Researcher: The target has only one cysteine, close to its C-terminal end, and the antibody's heavy chain sits against it. What are the two partners?

Modeller: The target is a phage gp6-like head-tail connector protein from Bacillota, possibly one domain of it. The binder is an antibody Fv, with a heavy chain (HC) and a light chain (LC), each numbered straight along its own sequence.

Target: MLEEVKDYLRVDGSDDDSQVKGLISAADIYLENAGAVKDYDNNLYKLAVKILVTHWYENRLPVGEVTEEMAFSLRHILLQLKYCYGGDET

Starting binder: VH: QVQLVQSGAEVKKPGSSVKVSCKASGGTLSRYIISWVRQAPGQGLEWMGGIIPILGTTNYAQKFQGRVTITADESTSTAYMELSSLRSEDTAVYYCARNKKDGANTPDIWGQGTMVTVSS VL: DIQMTQSPSTLSASVGDRVTITCRASRDGYDIYAWYQQKPGKAPKLLIYLADILQSGVPSRFSGSGSGTEFTLTISSLQPDDFATYYCQQVDEDGLVTFGGGTKVEIK

Folding the sequences together gives this model.
Amino acid sequence: MLEEVKDYLRVDGSDDDSQVKGLISAADIYLENAGAVKDYDNNLYKLAVKILVTHWYENRLPVGEVTEEMAFSLRHILLQLKYCYGGDET
Amino acid sequence: QVQLVQSGAEVKKPGSSVKVSCKASGGTLSRYIISWVRQAPGQGLEWMGGIIPILGTTNYAQKFQGRVTITADESTSTAYMELSSLRSEDTAVYYCARNKKDGANTPDIWGQGTMVTVSS
Amino acid sequence: DIQMTQSPSTLSASVGDRVTITCRASRDGYDIYAWYQQKPGKAPKLLIYLADILQSGVPSRFSGSGSGTEFTLTISSLQPDDFATYYCQQVDEDGLVTFGGGTKVEIK
Repeated sequence: MLEEVKDYLRVDGSDDDSQVKGLISAADIYLENAGAVKDYDNNLYKLAVKILVTHWYENRLPVGEVTEEMAFSLRHILLQLKYCYGGDET
Repeated sequence: QVQLVQSGAEVKKPGSSVKVSCKASGGTLSRYIISWVRQAPGQGLEWMGGIIPILGTTNYAQKFQGRVTITADESTSTAYMELSSLRSEDTAVYYCARNKKDGANTPDIWGQGTMVTVSS
Repeated sequence: DIQMTQSPSTLSASVGDRVTITCRASRDGYDIYAWYQQKPGKAPKLLIYLADILQSGVPSRFSGSGSGTEFTLTISSLQPDDFATYYCQQVDEDGLVTFGGGTKVEIK
């Protein structure tokens, strides 16, 4: 996951690895608290992580703080992650 | 494996309504977004709206708000789209589609399409 | 609703050509774009989702790229099976879907 997020941010090298790992962990916590299931094989889940980390990293926001604007932009993604997760298995 | 099978072609008069069905075989609709997309002859794709059957929540494109009703029956794995106050401009092939699980409302599996002809 | 402008509307090309199709949205999105191929009398087929992820079973000559308001579909070396109409798609924050106007790729 770290390398995918670094690619999304267009960050080279390892100088920011500790910071980016912390932001990924904060994104996972936020998404789980919003009702999503953590799943790094789910490309929509990974996009949600990338969006959150990008906001915190590029805008130097307090880690874990989600503005009303950020929450609105993730609204449909979260609806899908919460209610449309799982398959038609059984 | 999953197939969406739609009801047959219809010929309608202006001012009437049409209801098209979309049945899933080899799978389910409940935890998906089911979209309805139409295509007039020689024209592009036009998204009409969608439903999340497990929630019963619907969302409609502004152009169709007030004329379209989308429903689903989980017990039969069938979605429905009803378009009222038909006009000649509503002549089109109507598709249902089920979204890709890890895509954001991205139709992946499509029905065969239902031709609806509105003629005076 | 977001407005989508797809260009060109028609494209003439030969087998082996590199083909690029562009979509522009009226406002910024979060890379929630898809590309479809459609042949006459058939339902659309998903090629690319989430801007740049190749759908399973789609040949690797298809790729997607872009960010913000501009997204592209590239066919690196056009094949006979690729003569079709292509549509982009965007999903907004409410889950509303908008398709581009389409690009018909024809034999030169």

Researcher: So that cysteine is Cys84. What surrounds it, and how solid is the evidence?

Modeller: HC Arg31 and HC Ile52 pack on target Cys84, while LC Tyr30 reaches Ile51 and Ser73 on the target's helices. The structures are models, and every verdict on binding is computed from how a structure predictor rates the interface, not measured.

Researcher: Say we engineer HC p.Gly103Ser and LC p.Asp92Asn into the parent sequence. Gain, loss, or no real change?

Modeller: No real change is predicted, so the parent sequence stays. HC Gly103, in CDR-H3, only grazes target Gln80, and Ser103 adds a light touch on Leu44. LC residue 92, in CDR-L3, stays lightly against His76 either way. Both swaps are small and fall where there is little contact to disturb, which probably explains the tie.

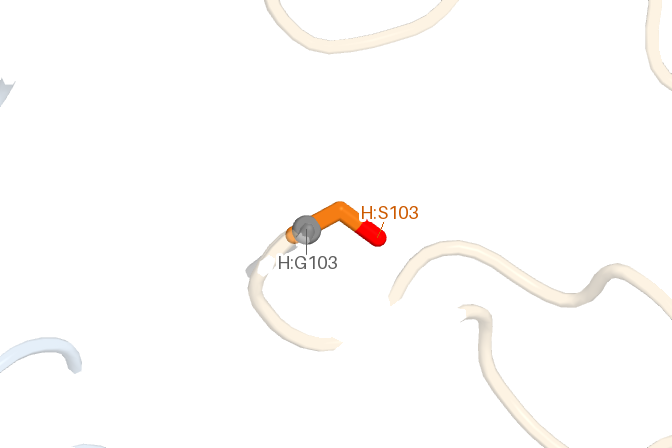
HC p.Gly103Ser, with the old side chain in gray and the new one in orange; target residues would be blue, but none is close enough to be drawn. Only one of the repeated predictions is pictured each time, with dashes for its possible hydrogen bonds; the text goes by what most predictions agree on, which may be fewer bonds.

Researcher: Rank HC p.Gly27Asp plus HC p.Tyr32Ser against the parent sequence: which is predicted to bind more strongly?

Modeller: Neither; they look equivalent in the model, and the parent sequence stays. Both residues are in CDR-H1. Asp27 puts a negative charge near target Asp88, which is unlikely to help. Tyr32 packs on Asp88, whereas Ser32 just brushes Cys84. Losing that contact seems affordable here.

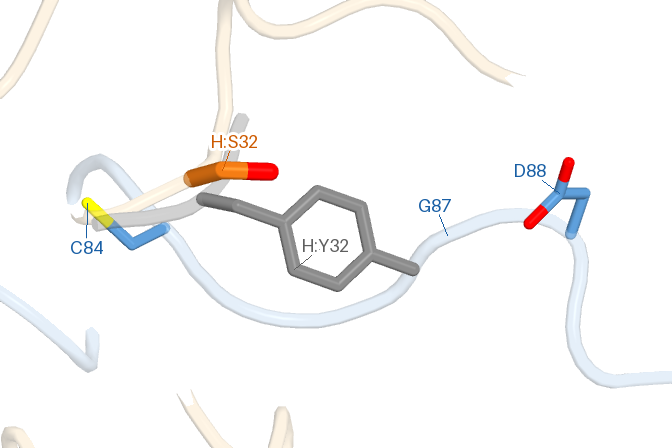
HC p.Tyr32Ser near target Cys84, Gly87 and Asp88.

Researcher: Describe the expected consequence of HC p.Gly27Leu with LC p.Tyr30Phe.

Modeller: Decline, by prediction, so neither swap is kept. LC Tyr30, in CDR-L1, packs on target Ile51 and Ser73 and hydrogen-bonds to Ser73. Phe30 keeps the packing but has no hydroxyl for the bond. Meanwhile HC Arg31 loses its contacts with Tyr83 and Cys84, and HC Ile33 comes off Gln80. The pair can't tell us which swap is responsible.

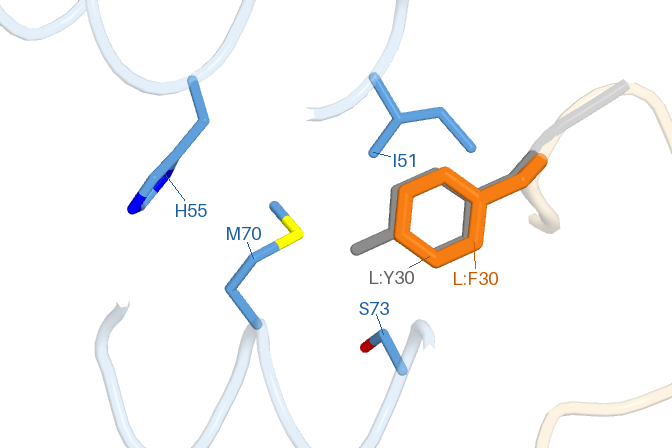
LC p.Tyr30Phe beside target Ile51, His55, Met70 and Ser73.

Researcher: Do HC p.Arg31Asn and HC p.Asn105Thr turn this into a better or a worse binder?

Modeller: A worse binder, according to the model; the parent sequence stands. Arg31, in CDR-H1, hydrogen-bonds to the backbone of target Tyr83 and packs on Cys84. Asn31 bonds to the backbone of Tyr85 instead and loses the packing, plausibly because it is shorter. In CDR-H3, Asn105's backbone bond to Gln80 gives way to a Thr105 bond with His76.

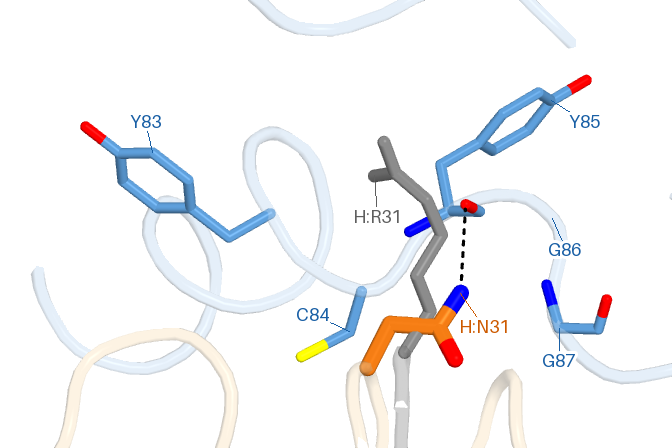
HC p.Arg31Asn near target Tyr83, Cys84, Tyr85, Gly86 and Gly87.

Researcher: True or false: LC p.Tyr30Phe, this time with LC p.Asp92Ala, would be expected to boost affinity.

Modeller: True, predicted affinity goes up, and both swaps carry forward into a new parent sequence. Phe30 packs on target Ile51, Met70 and Ser73, giving up the hydroxyl's bond to Ser73. A plain aromatic ring suits the greasy side of that patch, which may be part of the gain. Ala92 rests lightly on His76, as Asp92 does. Nearby, LC Ile32 now packs on Leu47. The credit belongs to the pair, since neither swap is isolated.

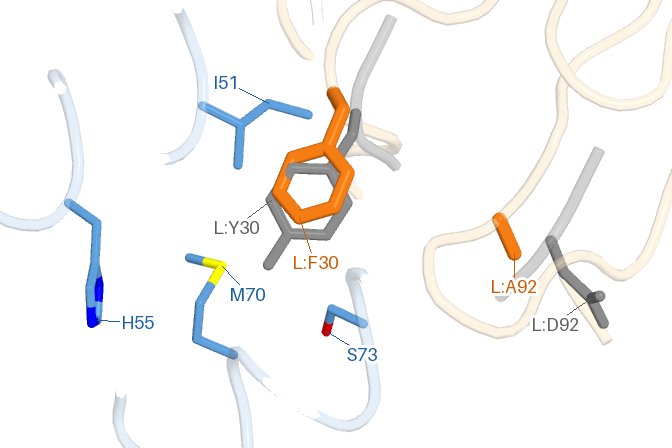
LC p.Tyr30Phe and LC p.Asp92Ala, with target Ile51, His55, Met70 and Ser73.

Researcher: Do HC p.Arg31Gly and LC p.Gly95Lys make the new parent sequence stickier to the target?

Modeller: No, much less sticky, by prediction; both are dropped. In this parent sequence Arg31 packs on target Cys84 and bonds to the backbone of Tyr85. Glycine has no side chain to do either. LC Gly95, in CDR-L3, only skims His76, and Lys95 is far bulkier. The variant's placement is too uncertain to read new contacts from it.

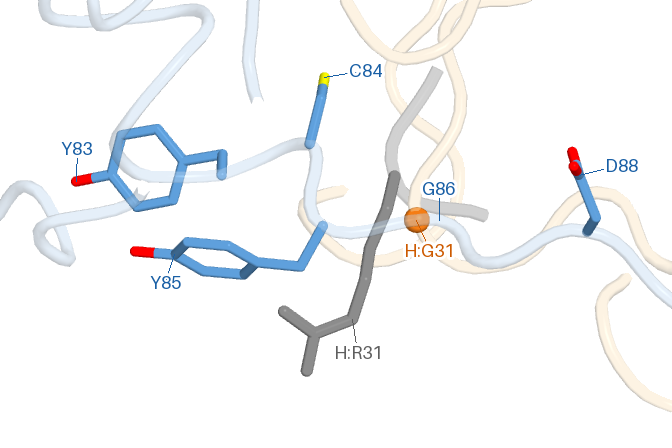
HC p.Arg31Gly around target Tyr83, Cys84, Tyr85, Gly86 and Asp88.

Researcher: Say we engineer HC p.Gly103Pro and put the tyrosine back with LC p.Phe30Tyr. Gain, loss, or no real change?

Modeller: A large loss is predicted, so Gly103 and Phe30 stay. Gly103 makes a backbone hydrogen bond to target Gln80. Proline has no backbone NH and stiffens the loop, so it is the likelier culprit, given that the starting design carries Tyr30 without such a collapse. That remains an inference, because the model doesn't settle on a dependable arrangement.

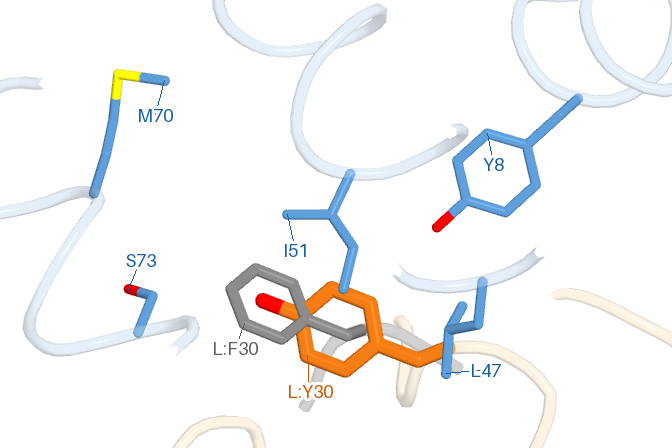
LC p.Phe30Tyr with target Tyr8, Leu47, Ile51, Met70 and Ser73.

Researcher: Rank HC p.Ile54Met plus HC p.Asp102Glu against the parent sequence: which should bind the target more strongly?

Modeller: The parent sequence is predicted to bind more strongly, and it stays. Ile54, in CDR-H2, packs on target Tyr83, and so does Met54. The visible damage is in CDR-H3: Asp102 bonds to and packs on Asn43 and pairs backbone to backbone with Leu44, while Glu102 merely grazes Leu44. The charge is unchanged, so the longer side chain may be what fits poorly.

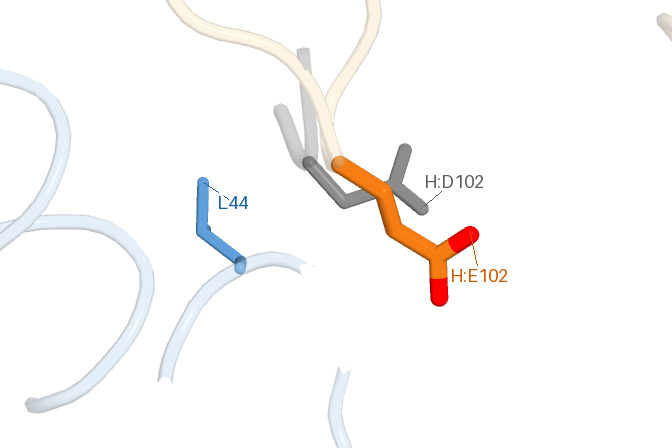
HC p.Asp102Glu near target Leu44, with the old binder laid onto the new pose.

Researcher: A verdict on the expected consequence of HC p.Leu55Arg with LC p.Gly95Thr?

Modeller: Decline, again a prediction, and neither is kept. HC Leu55, in CDR-H2, packs on target Tyr83. Arg55 does too, but it brings a charge to a greasy contact, which may cost something. LC Thr95 touches His76 and Gln80 only lightly. Elsewhere, HC Arg31 loses its bond to Tyr85's backbone, and HC Lys100 and Lys101 lose their backbone bonds to Gln80.

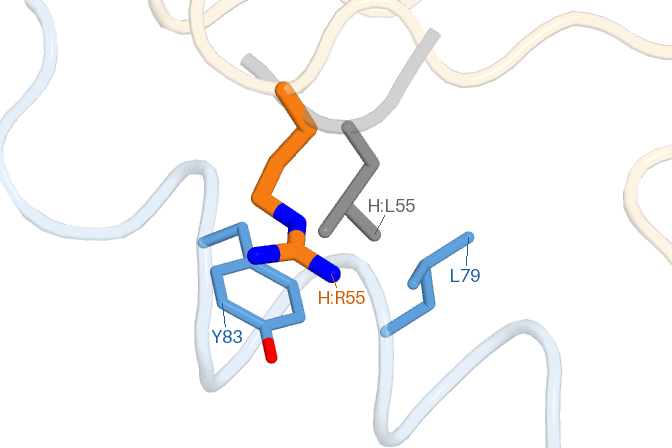
HC p.Leu55Arg beside target Leu79 and Tyr83.

Researcher: Do HC p.Ile52Phe and HC p.Gly103Met give a better or a worse binder?

Modeller: A far worse binder, the model suggests; the parent sequence is unchanged. Ile52, in CDR-H2, packs on target Leu79, and Gly103 offers its backbone bond to Gln80. Both replacements are bulkier, so crowding is a reasonable suspicion. With no trustworthy pose for the variant, it can't be confirmed or pinned on one swap.

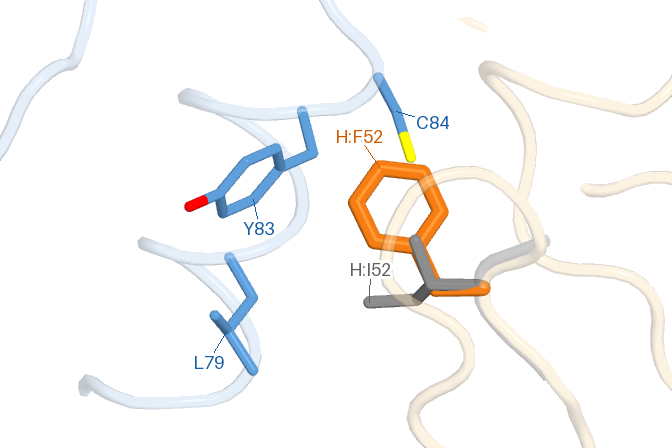
HC p.Ile52Phe laid onto the parent sequence's pose, with target Leu79, Tyr83 and Cys84.

Researcher: True or false: HC p.Ile33Asp and LC p.Leu50Met would be expected to boost affinity.

Modeller: False; predicted affinity goes down, and both are left out. HC Ile33, in CDR-H1, packs on target Gln80; Asp33 still does and adds a hydrogen bond. LC Leu50, in CDR-L2, packs on Asn43, while Met50 shifts to Leu44 and Leu47. Those look like fair trades locally, but HC Arg31 comes off Cys84 and the backbone bonds from HC Lys100 and Lys101 to Gln80 vanish. That wider loosening may outweigh them.

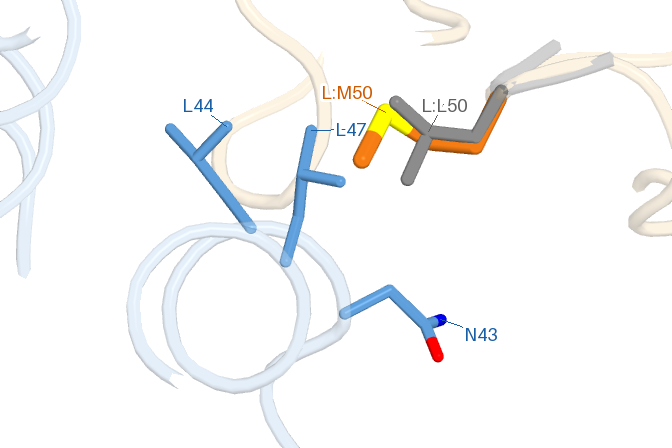
LC p.Leu50Met with target Asn43, Leu44 and Leu47.

Researcher: Do HC p.Gly103Ala and LC p.Phe30Leu make the binder stickier?

Modeller: No, less sticky, by prediction, so the parent sequence holds. Ala103 keeps the backbone bond to target Gln80. Leu30 still packs on Ile51 and Ser73 but loses Met70, and it has no aromatic ring, a plausible part of the drop. HC Arg31 also loses its bond to Tyr85's backbone.

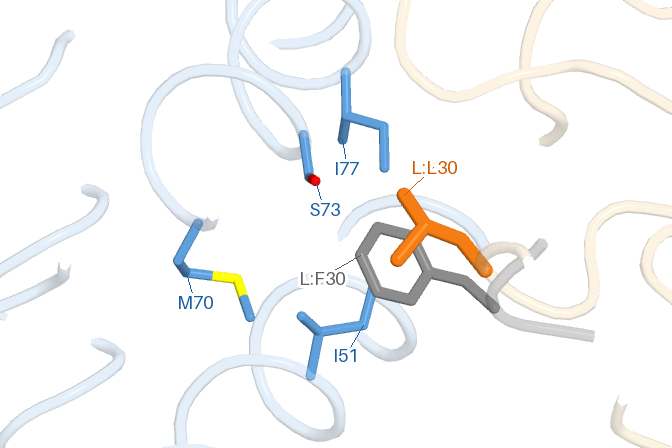
LC p.Phe30Leu near target Ile51, Met70, Ser73 and Ile77.

Researcher: Say we engineer HC p.Lys101Ile and HC p.Asp102Tyr. Gain, loss, or no real change?

Modeller: A large loss, as predicted; both original residues stay. In CDR-H3, Lys101 forms a salt bridge with target Asp88 and bonds to the backbone of Gly86, while Asp102 holds Asn43. Isoleucine and tyrosine both lack the charges they replace, which probably hurts. The variant's own contacts can't be read reliably.

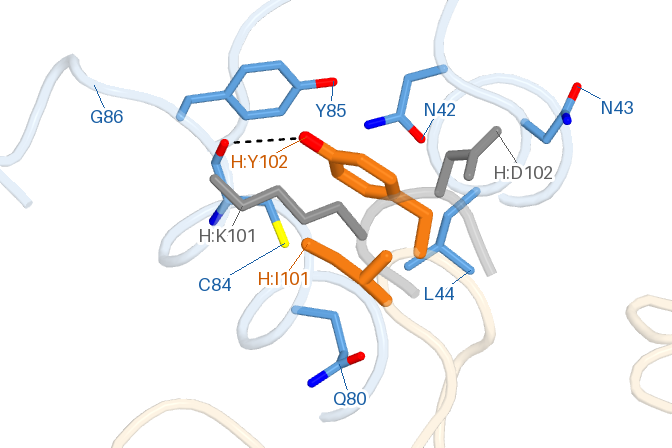
HC p.Lys101Ile and HC p.Asp102Tyr, with target Asn42, Asn43, Leu44, Gln80, Cys84, Tyr85 and Gly86.

Researcher: Rank HC p.Ala104Leu plus LC p.Asp94Ile against the parent sequence: which is predicted to be stronger?

Modeller: The parent sequence, so it remains. This happens even though Leu104, in CDR-H3, packs on target Leu44, His76, Ile77 and Gln80, where Ala104 only skims three of them. LC residue 94, in CDR-L3, packs on Phe72 as either Asp or Ile. The contacts don't explain the decline.

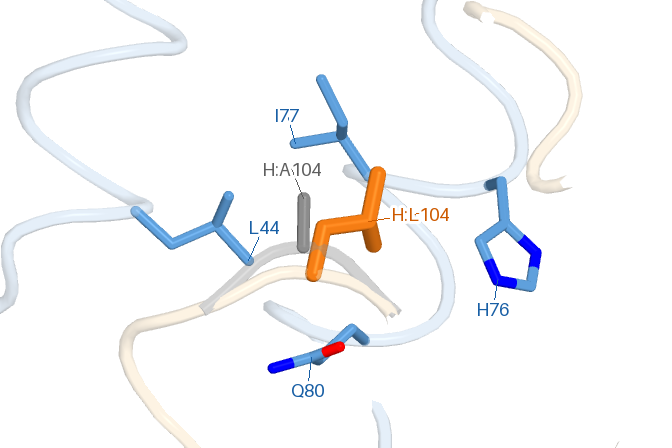
HC p.Ala104Leu among target Leu44, His76, Ile77 and Gln80.

Researcher: HC p.Arg31Asn comes up again, now with LC p.Leu50Ala. A verdict on the expected consequence?

Modeller: Decline, and a steep one in the predictions; neither swap enters the parent sequence. Arg31 packs on target Cys84 and bonds to Tyr85's backbone, and LC Leu50 packs on Asn43. Both replacements are smaller, so lost reach and lost packing are likely contributors. No firm pose emerges to divide the blame.

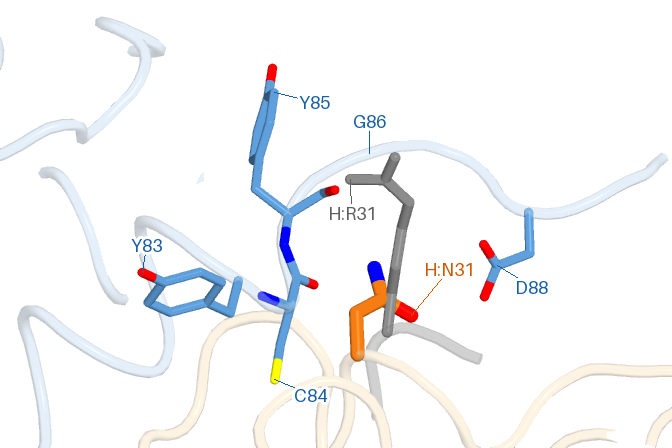
HC p.Arg31Asn laid onto the parent sequence's pose, with target Tyr83, Cys84, Tyr85, Gly86 and Asp88.

Researcher: Do HC p.Ile52Leu and LC p.Tyr49Asp give a better or a worse binder?

Modeller: A far worse binder, by prediction, and both are rejected. HC Leu52 moves from target Leu79 to Tyr83 and Cys84, so it still finds greasy partners. LC Tyr49, a framework residue, hydrogen-bonds to Asn43, but Asp49 has no lasting contact. HC Arg31 also loses Cys84 and Tyr85. Losing the tyrosine may matter most, though the pairing leaves that open.

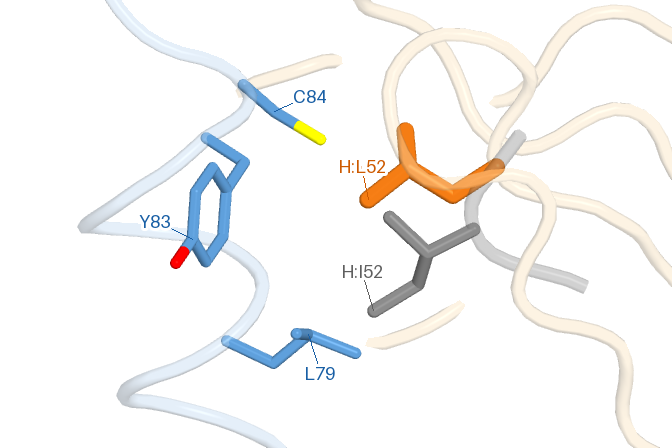
HC p.Ile52Leu near target Leu79, Tyr83 and Cys84.

Researcher: True or false: HC p.Thr58Ala and LC p.Gly29Asn would be expected to boost affinity.

Modeller: True, predicted affinity goes up, and both carry forward into the parent sequence. Yet neither position, HC 58 in CDR-H2 or LC 29 in CDR-L1, has a steady target contact before or after. Elsewhere, HC Ile52 regains target Cys84 and HC Asn105 regains its backbone bond to Gln80, while LC Glu93 loses a bond to Ser73. The contacts don't show how the swaps produce the gain.

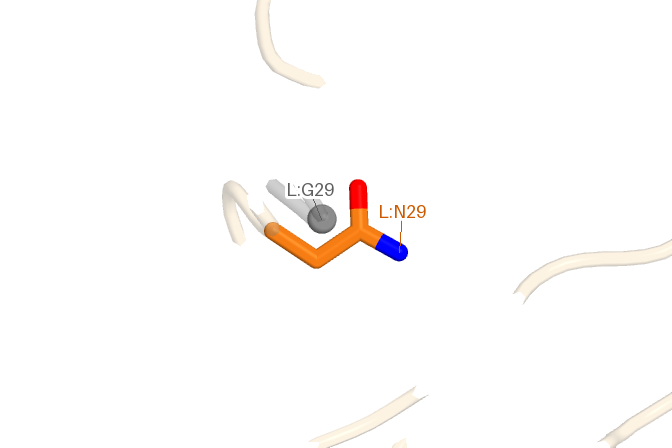
LC p.Gly29Asn, with no target residue close enough to be drawn.

Researcher: Do HC p.Tyr32Gly and HC p.Ile54Leu make it stickier still?

Modeller: No, about equally sticky in the model, so the parent sequence stays. Gly32 touches target Tyr83 and Cys84 lightly, much as Tyr32 touches Cys84, and Leu54 packs on Tyr83 just as Ile54 does. HC Arg98 gains a salt bridge with Asp88, but HC Lys101 loses its backbone bond to Gln80 and its packing on Cys84. These changes may roughly cancel.

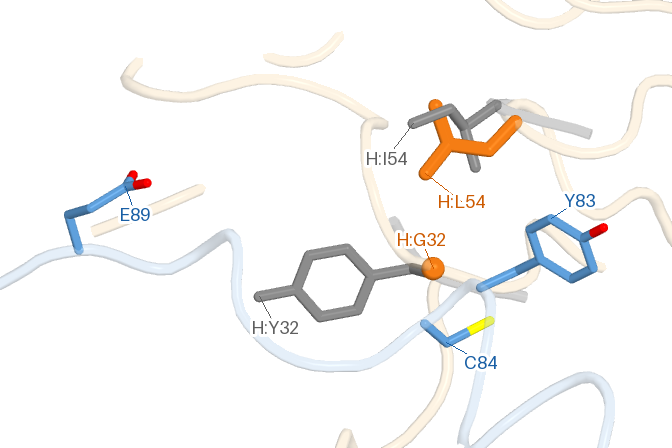
HC p.Tyr32Gly and HC p.Ile54Leu, with target Tyr83, Cys84 and Glu89.

Researcher: Which design finishes on top?

Modeller: The one carrying LC p.Tyr30Phe, LC p.Asp92Ala, HC p.Thr58Ala and LC p.Gly29Asn. It is predicted to bind better than the starting design, and its modelled interface earns moderate confidence.

Final binder: VH: QVQLVQSGAEVKKPGSSVKVSCKASGGTLSRYIISWVRQAPGQGLEWMGGIIPILGTANYAQKFQGRVTITADESTSTAYMELSSLRSEDTAVYYCARNKKDGANTPDIWGQGTMVTVSS VL: DIQMTQSPSTLSASVGDRVTITCRASRDNFDIYAWYQQKPGKAPKLLIYLADILQSGVPSRFSGSGSGTEFTLTISSLQPDDFATYYCQQVAEDGLVTFGGGTKVEIK

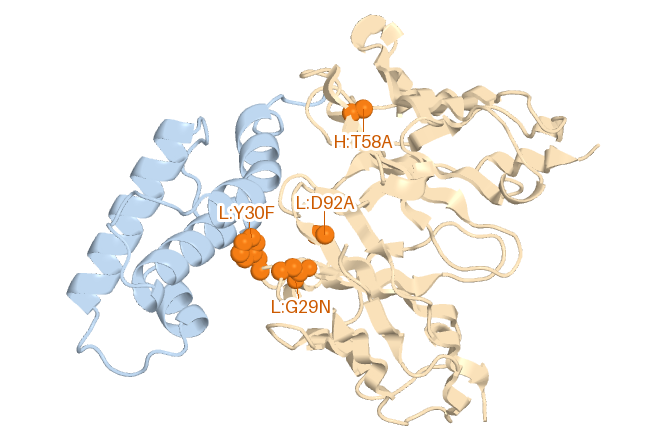
The whole final complex, target in pale blue and binder in pale orange, with the side chains that differ from the start as orange spheres.

Researcher: What does this target want from a binder?

Modeller: The predictions favor a long, positively charged side chain at HC 31, reaching target Cys84 and the neighbouring backbone; Asn and Gly both fare worse there. They favor Asp at HC 102 against Asn43, with neither Glu nor Tyr an adequate stand-in, and Lys at HC 101 near Asp88 and Gly86. Greasy, uncharged side chains suit HC 52, 54 and 55, which face Leu79, Tyr83 and Cys84. On the light chain, they favor an aromatic residue at 30 against Ile51, Met70 and Ser73, Leu at 50, and Tyr at 49 for Asn43.

HC 103 looks best left as glycine: Ser is level, while Ala, Met and Pro all come in losing pairs. HC 32 seems tolerant, since Ser and Gly both hold level. The things to avoid are removing charge at HC 31, 101 or 102, and assuming that extra contact means better binding, as HC Leu104 warns. Every variant pairs two swaps, so these single-position lessons remain provisional.